# Designing a nanobody against a glyoxalase-like domain

The target was a glyoxalase-like domain-containing protein from the Terrabacteria group, and the binder was a nanobody. Structures and binding outcomes alike were computed by a predictive model, never measured.

Target sequence: MVAFVKSVTFDCAEPLRLATFWAAALGSNVDEDSTDERAWVEPAGWGGPTLWFQPVPEAKTAKNRQHFDLRTMDTVEAEVERLVALGATVTGGDGDLVVMADPEGNEFCVES

Starting nanobody: EVQLVESGGGLVQAGGSLRLSCVASGITLSGRFLAWYRQPPGNERDWVATILRDETYYADSVKGRFTVSRDNAKNTLYLQMNSLEPEDTATYYCWDWNSKIWGQGTLVTVSS

Predicted structure:
């Protein structure tokens, strides 16, 4: 039998804070059993994998070599504005997409 | 109908300063998601800076040297470029995410 992707794990400094960002970003909730020692967000109705958040002592020192591509049904402008209000920052982009970072600097793209 | 026109480019020595302007017609720039990009000779366009409402964001290569701002009364986006380096040599473009319109560009040449 072949394996499947059960979850995506974020190594982070503040699991509850980062889980809170991603839950709000993706229209889901932080699981009520989450703690500062581990947190997770179950996928909303789109069927994606669980997001796990675990604390690590080391800081991020370079760009990630994997990232999410988020698609919005709204305009890219509206979605970026919403994500900034949740704690993301703009870090790049082109005419087709915007590159953003979550509150701990993990890069992701927003496109329509 | 909607146009963005960049100006203020030119030849400057390393360490110098320039202020670029992007004047809009057919749209009001207030509150819009606007960006500056640059295209070095023989290369692809690179993101430089973004303004979203009152928030500003910069590429790492220009942080602390470049400042983006908006003058609503003149319907103009600015890029103040200080401590210019030869690597800043490029054609600079403004971009409006709402209308998906590029300007024609203004050339900045920084000599060593």
């Amino acid at each position: 039998m072949v394996a499947f992707v059960k979850s995506v794990t974020f190594d982070c400094a503040e699991p509850l804070r980062l889980a809170t960002f991603w839950a709000a970003a993706l229209g889901s909730n932080v699981d009520e059993d989450s703690t500062d020692e581990r947190a997770w967000v179950e996928p909303a109705g789109w069927g994606g994998p669980t997001l796990w958040f675990q604390p690590v002592p080391e800081a991020k020192t370079a760009k990630n070599r994997q990232h999410f591509d988020l698609r919005t049904m709204d305009t890219v402008e509206a979605e970026v504005e919403r994500l900034v209000a949740l704690g993301a920052t703009v870090t790049g982009g082109d005419g087709d997409l915007v590159v953003m970072a979550d509150p701990e600097g993990n890069e992701f793209c927003v496109e329509s | 109908e909607v146009q963005l026109v960049e100006s203020g480019g030119g030849l400057v020595q390393a360490g110098g300063s320039l202020r670029l302007s992007c004047v809009a017609s057919g749209i009001t720039l207030s509150g819009r998601f606007l960006a500056w990009y640059r295209q070095p000779p023989g290369n692809e366009r690179d993101w430089v800076a973004t303004i979203l409402r009152d928030e500003t964001y910069y590429a790492d290569s220009v942080k602390g040297r470049f400042t983006v701002s908006r003058d609503n009364a003149k319907n103009t986006l600015y890029l103040q470029m200080n401590s210019l380096e030869p690597e800043d040599t490029a054609t600079y473009y403004c971009w409006d995410w709402n209308s998906k319109i590029w300007g024609q560009g203004t050339l900045v040449t920084v000599s060593s």

Numbering runs sequentially along each chain, without an antibody scheme.

The starting design sat across a target helix, the neighbouring strands and a loop. The binder's Phe33, in CDR1, lay against target Glu77, Val80 and Val98. From CDR2, Leu52 and Arg53 met helical Glu81, while Thr50 and Tyr57 rested on the strand around Val90. Framework Trp47 covered target Val90 to Gly92, and Tyr37 hydrogen-bonded to the backbone of Asp94. From CDR3, Trp95 and Trp97 reached the target loop at Gly95.

Each variant was built on the current lead, the best design up to that point, and compared with it. Mutated residues are always the binder's.

## 1. Tyrosine 57 to leucine, tryptophan 95 to serine

Tyr57 had rested on target Thr89 and Val90, and Trp95 on target Gly95. Think of this pair as a large predicted downgrade to binding. The model could not place the variant reliably. Both mutations removed broad aromatic surfaces, and either loss may have been responsible.

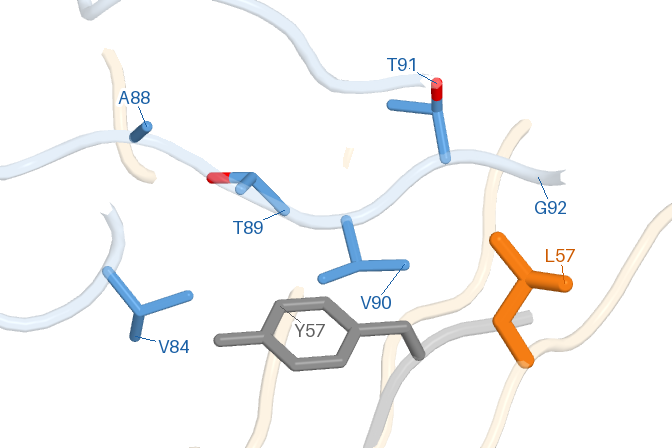
Tyrosine 57 to leucine near target Thr89 and Val90, with the old side chain gray, the new one orange and target residues blue. These views use one predicted model apiece and draw its polar contacts as dashes; the text follows the consensus of the predictions, so the two can differ.

## 2. Phenylalanine 33 to leucine, tyrosine 57 to threonine

Phe33 had touched target Glu77, Val80 and Val98, while Tyr57 covered Thr89 and Val90. Bearing these substitutions, the binder was predicted to bind much less strongly. No dependable pose emerged. The smaller side chains perhaps covered the target's valines less well.

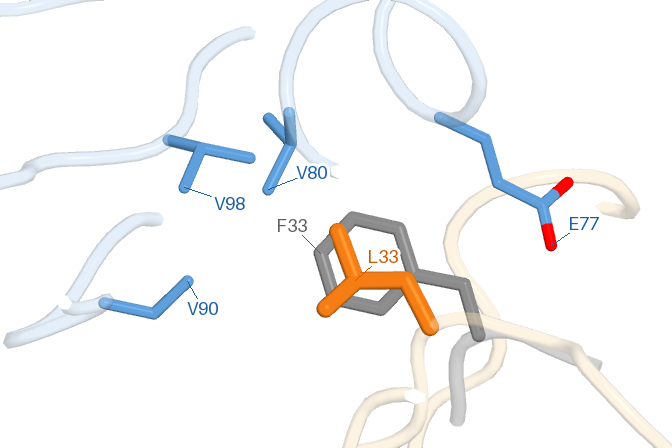
Phenylalanine 33 to leucine beside target Glu77, Val80, Val90 and Val98.

## 3. Tyrosine 57 to asparagine, tryptophan 97 to valine

Tyr57 had lain on the target strand, and Trp97 had spanned target Val76 and Asp94 through Val98. The computed binding call was sharply weakened relative to the current lead. The pose was uncertain, though valine would hardly be expected to match tryptophan's reach, and asparagine offers little nonpolar surface.

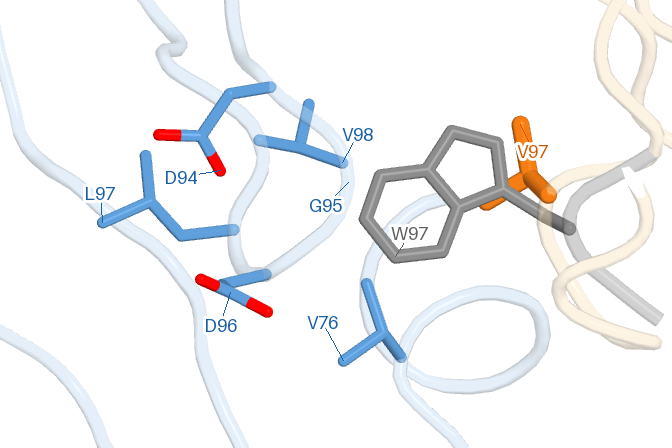
Tryptophan 97 to valine, laid onto the earlier design's pose, with target Val76 and Asp94 through Val98.

## 4. Arginine 53 to glycine, tyrosine 57 to serine

Arg53 had formed a salt bridge with target Glu81, and Tyr57 had contacted Thr89 and Val90. The predicted verdict was detrimental. With no trustworthy placement, the cost of losing the Glu81 partner could not be separated from that of losing the ring.

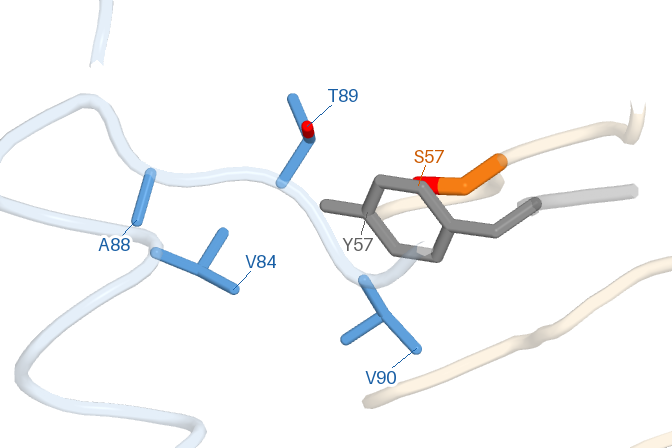
Tyrosine 57 to serine near target Val84, Thr89 and Val90.

## 5. Threonine 50 to serine, glutamate 55 to lysine

Thr50 had leaned on target Val90, whereas Glu55, also in CDR2, had no consistent partner. From what the model said, the pair likely enhanced binding, and it became the current lead.

Ser50 only grazed Val90, but Lys55 reached target Val84. Lysine's long hydrocarbon stem can cover a valine, and replacing a negative charge may have suited this acidic helix. Neither mutation was tested alone.

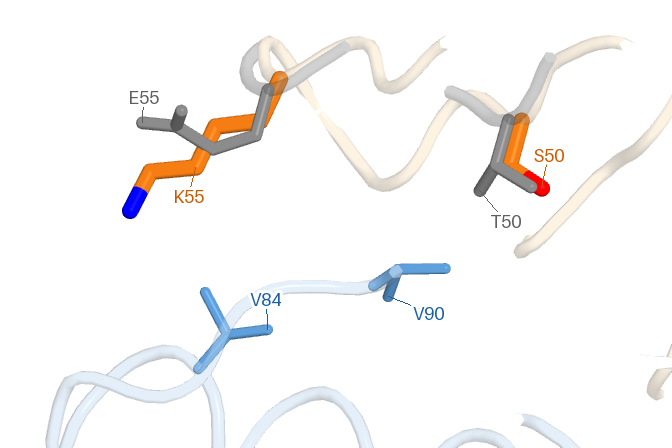
Threonine 50 to serine and glutamate 55 to lysine, with target Val84 and Val90.

## 6. Tyrosine 57 to methionine, tryptophan 97 to phenylalanine

Tyr57 had covered target Thr89 and Val90, and Trp97 the stretch from Asp94 to Val98, plus Val76. Think of these mutations as a steep downgrade to modelled binding. The variant found no convincing position. Both replacements were hydrophobic, so nonpolar character alone was apparently insufficient at one or both sites.

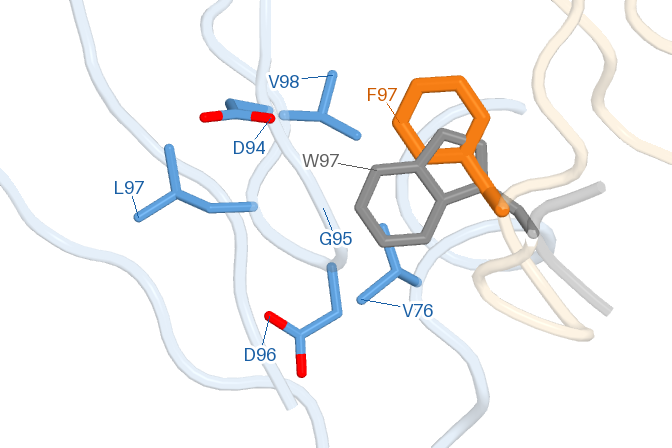
Tryptophan 97 to phenylalanine near target Val76 and Asp94 through Val98.

## 7. Glycine 31 to arginine, arginine 32 to leucine

Both CDR1 residues had only brushed target Glu77. With these substitutions, the binder was expected to hold the target far more weakly. No reliable complex was obtained, and such marginal contacts did not explain the loss. Replacing a flexible glycine may have disturbed the loop leading into Phe33.

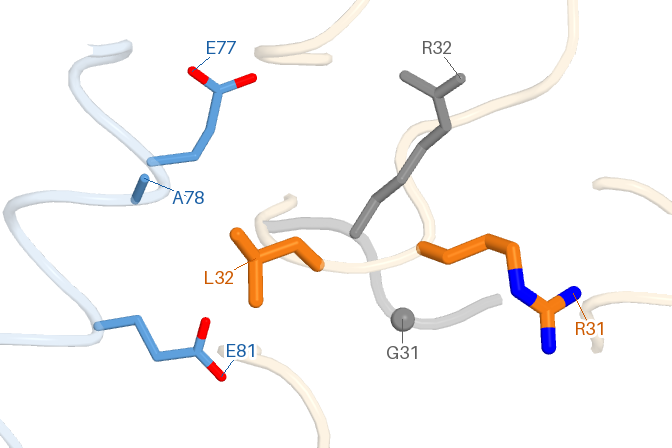
Glycine 31 to arginine and arginine 32 to leucine near target Glu77, Ala78 and Glu81.

## 8. Leucine 52 to phenylalanine, tyrosine 57 to phenylalanine

Leu52 had sat against target Glu81, and Tyr57 against Thr89 and Val90. Predicted binding came out greatly weakened relative to the current lead. The placement was unresolved. Position 57 lost only a hydroxyl, so crowding of the helix by the bulkier Phe52 was a plausible, unproven cause.

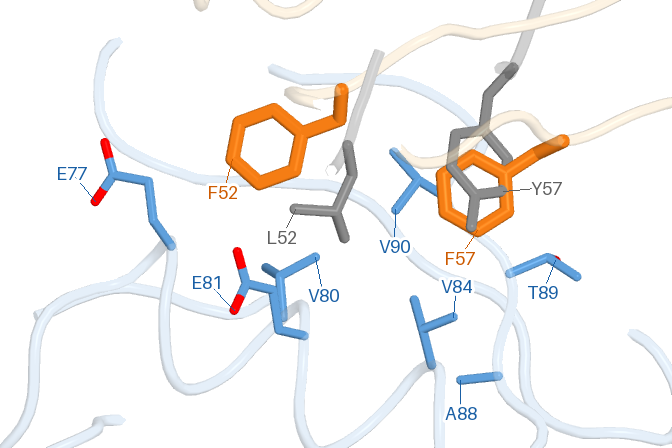
Leucine 52 and tyrosine 57 to phenylalanine, with target Val80, Glu81, Val84, Thr89 and Val90.

## 9. Phenylalanine 33 to isoleucine, serine 50 to alanine

Phe33 had contacted target Glu77, Val80 and Val98, with a backbone hydrogen bond to Glu77, while Ser50 skimmed Val90. The model's verdict was strongly detrimental. It offered no firm pose. Since Ser50 made so little contact, losing the flat ring at 33 seemed the likelier cause.

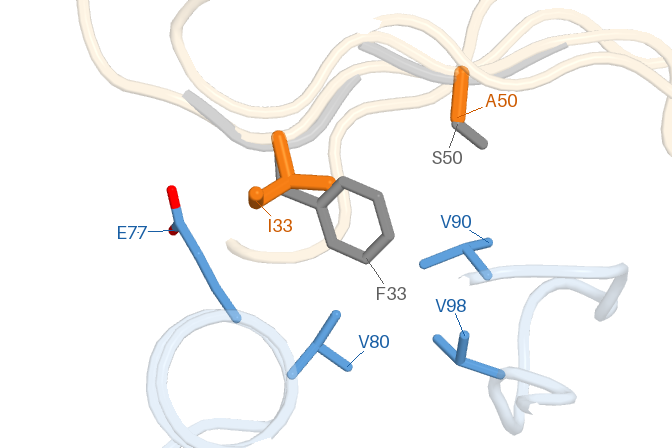
Phenylalanine 33 to isoleucine and serine 50 to alanine, laid onto the earlier design's pose, with target Glu77, Val80, Val90 and Val98.

## 10. Tyrosine 57 to phenylalanine, asparagine 98 to arginine

Tyr57 had rested on target Thr89 and Val90, and Asn98, in CDR3, had scarcely reached Glu77. According to the model, the pair likely enhanced binding greatly, and it became the current lead.

Arg98 lay against Glu77 and formed a salt bridge with it. Phe57 kept the strand contacts and added target Val84, which Leu52 now touched too. Charge pairing and fuller nonpolar coverage could both have helped. Phe57's presence here also cast more suspicion on Phe52 in variant 8.

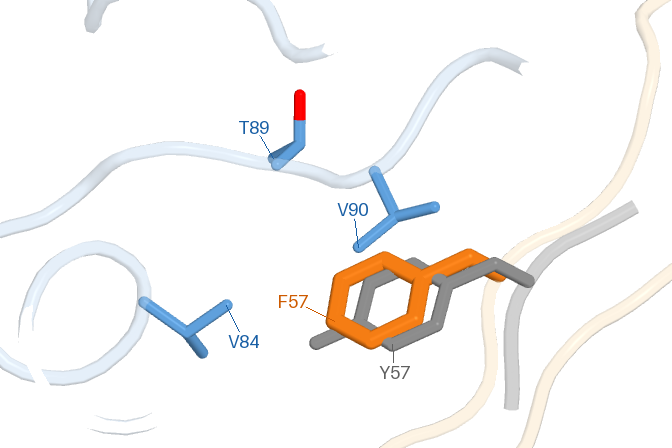
Tyrosine 57 to phenylalanine against target Val84, Thr89 and Val90.

## 11. Arginine 53 to asparagine, tryptophan 97 to tyrosine

Arg53 had been salt-bridged to target Glu81, and Trp97 had covered Val76 and Asp94 through Val98. Think of this pair as a predicted upgrade to binding. It became the current lead.

Asn53 hydrogen-bonded to Glu81, and Tyr97 kept only target Val98. Meanwhile, binder Tyr37 and Trp95 gained hydrogen bonds to the backbone of target Gly95, and binder Lys100 met Asp96. The smaller ring may have let the target loop settle against these neighbours, although phenylalanine at 97 had fared poorly alongside Met57.

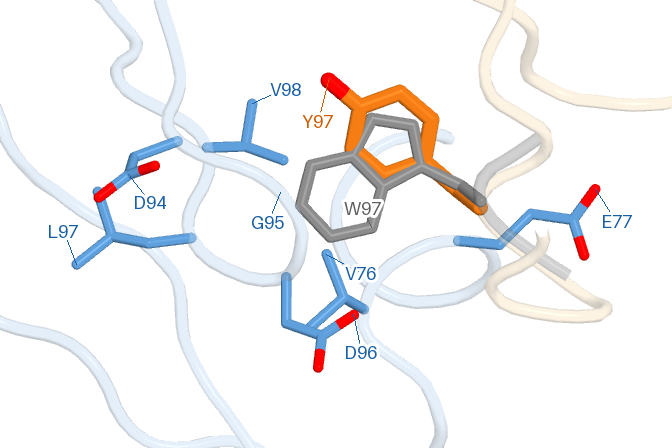
Tryptophan 97 to tyrosine near target Val76, Glu77 and Asp94 through Val98.

## 12. Tryptophan 95 to arginine, arginine 98 to tyrosine

Trp95 had covered target Gly95 and Asp96 and bonded to the Gly95 backbone, while Arg98 paired with Glu77. Bearing these mutations, the binder had much lower predicted affinity.

Arg95 kept the hydrogen bond and gained a salt bridge to Asp96, and Tyr97 picked up Gly95, but Tyr98 made only glancing contact with Glu77. The new charge pair apparently could not compensate for losing the old one and the tryptophan ring.

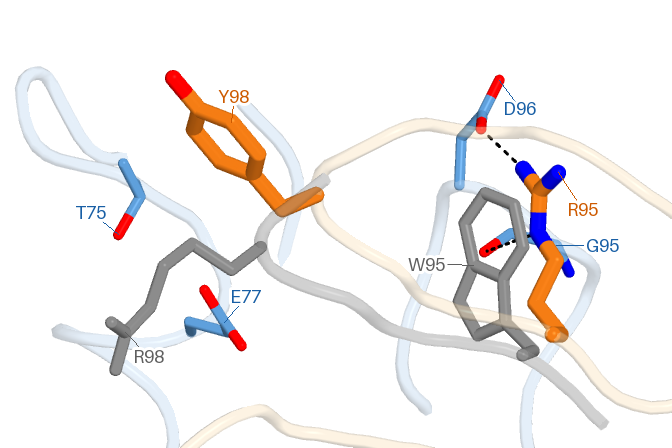
Tryptophan 95 to arginine and arginine 98 to tyrosine, with target Glu77, Gly95 and Asp96.

## 13. Phenylalanine 57 to leucine, arginine 98 to serine

Phe57 had covered target Val84, Thr89 and Val90, and Arg98 had engaged Glu77. The modelled binding call was heavily weakened against the current lead. No credible pose remained, perhaps because the aromatic ring and the positive charge disappeared together.

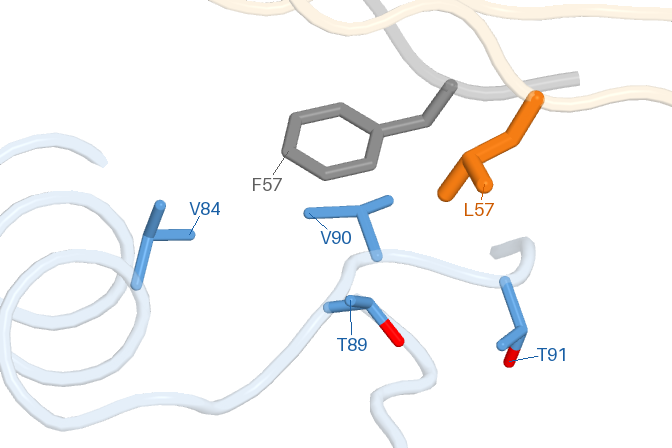
Phenylalanine 57 to leucine near target Val84, Thr89 and Val90.

## 14. Phenylalanine 33 to tryptophan, serine 50 to threonine

Phe33 had touched target Glu77, Val80, Val90 and Val98, while Ser50 grazed Val90. The computed verdict was severely detrimental.

Trp33 lost Val90 and the backbone bond to Glu77, and Thr50 gained nothing. Binder Tyr37 lost its bonds to the backbone of target Asp94 and Gly95, and Leu52 lost Val80. The added bulk may have levered the surfaces apart.

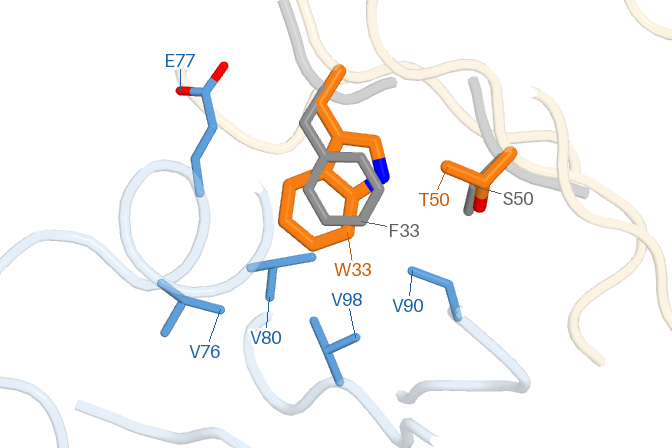
Phenylalanine 33 to tryptophan and serine 50 to threonine, with target Glu77, Val80, Val90 and Val98.

## 15. Tryptophan 95 to asparagine, arginine 98 to tyrosine

Trp95 had held target Gly95 and Asp96, and Arg98 had bridged to Glu77. By the model's account, the pair likely diminished binding greatly. The variant could not be positioned with confidence. Asparagine probably offered the loop too little surface, and tyrosine supplied no positive charge.

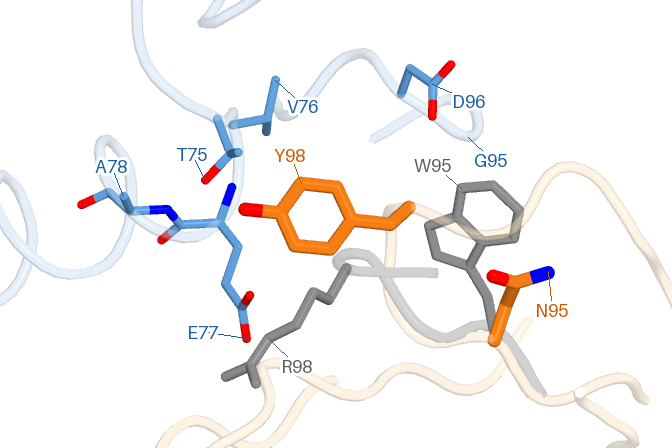
Tryptophan 95 to asparagine and arginine 98 to tyrosine, laid onto the earlier design's pose, with target Glu77, Gly95 and Asp96.

## 16. Arginine 32 to valine, arginine 98 to lysine

Arg32 had brushed target Glu77, and Arg98 had formed a salt bridge with it. Think of this pair as a major downgrade to expected binding.

Val32 had no lasting contact, and Lys98 hardly reached Glu77 despite its charge. Arginine's longer reach and forked head may have mattered, though removing Arg32 could also have contributed.

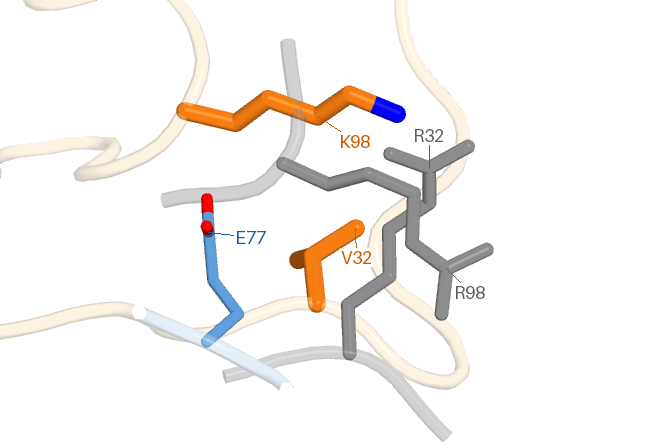
Arginine 32 to valine and arginine 98 to lysine near target Glu77.

## What the target wanted

The best design was variant 11, predicted to bind far better than the start, with a confidently modelled interface. It carried Ser50, Asn53, Lys55, Phe57, Tyr97 and Arg98.

Final sequence: EVQLVESGGGLVQAGGSLRLSCVASGITLSGRFLAWYRQPPGNERDWVASILNDKTFYADSVKGRFTVSRDNAKNTLYLQMNSLEPEDTATYYCWDYRSKIWGQGTLVTVSS

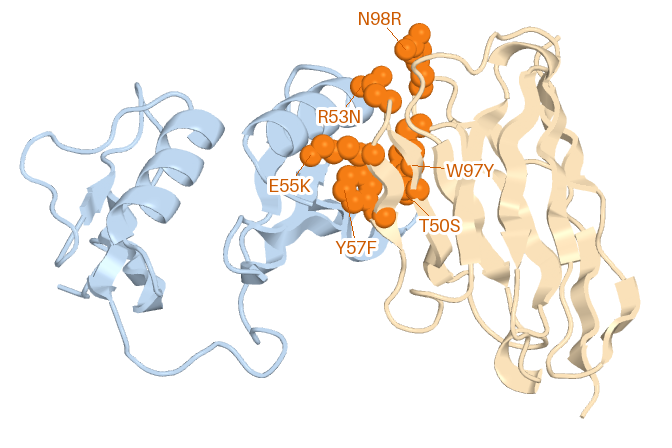
The final complex, with the target pale blue, the binder pale orange and side chains that differ from the start as orange spheres.

Because mutations came in pairs, preferences at single positions remained inferences. Over the target's Val80, Val84, Val90 and Val98, the predictions favored closely fitting nonpolar surfaces: phenylalanine at binder positions 33 and 57, leucine at 52, tyrosine at 97 and the stem of Lys55. The untested framework residues Trp47 and Tyr37 covered the adjoining strand.

On the acidic helix, the predictions favored binder Arg98 opposite Glu77, while a neutral hydrogen bond from Asn53 sufficed at Glu81. At the target's Gly95 loop, they favored the broad ring of Trp95, with backbone hydrogen bonds from it and from Tyr37.

They disfavored variants with nonaromatic residues at binder positions 33, 57, 95 or 97, extra bulk at 33 or 52, or replacements for Arg32 or Arg98, even lysine at 98.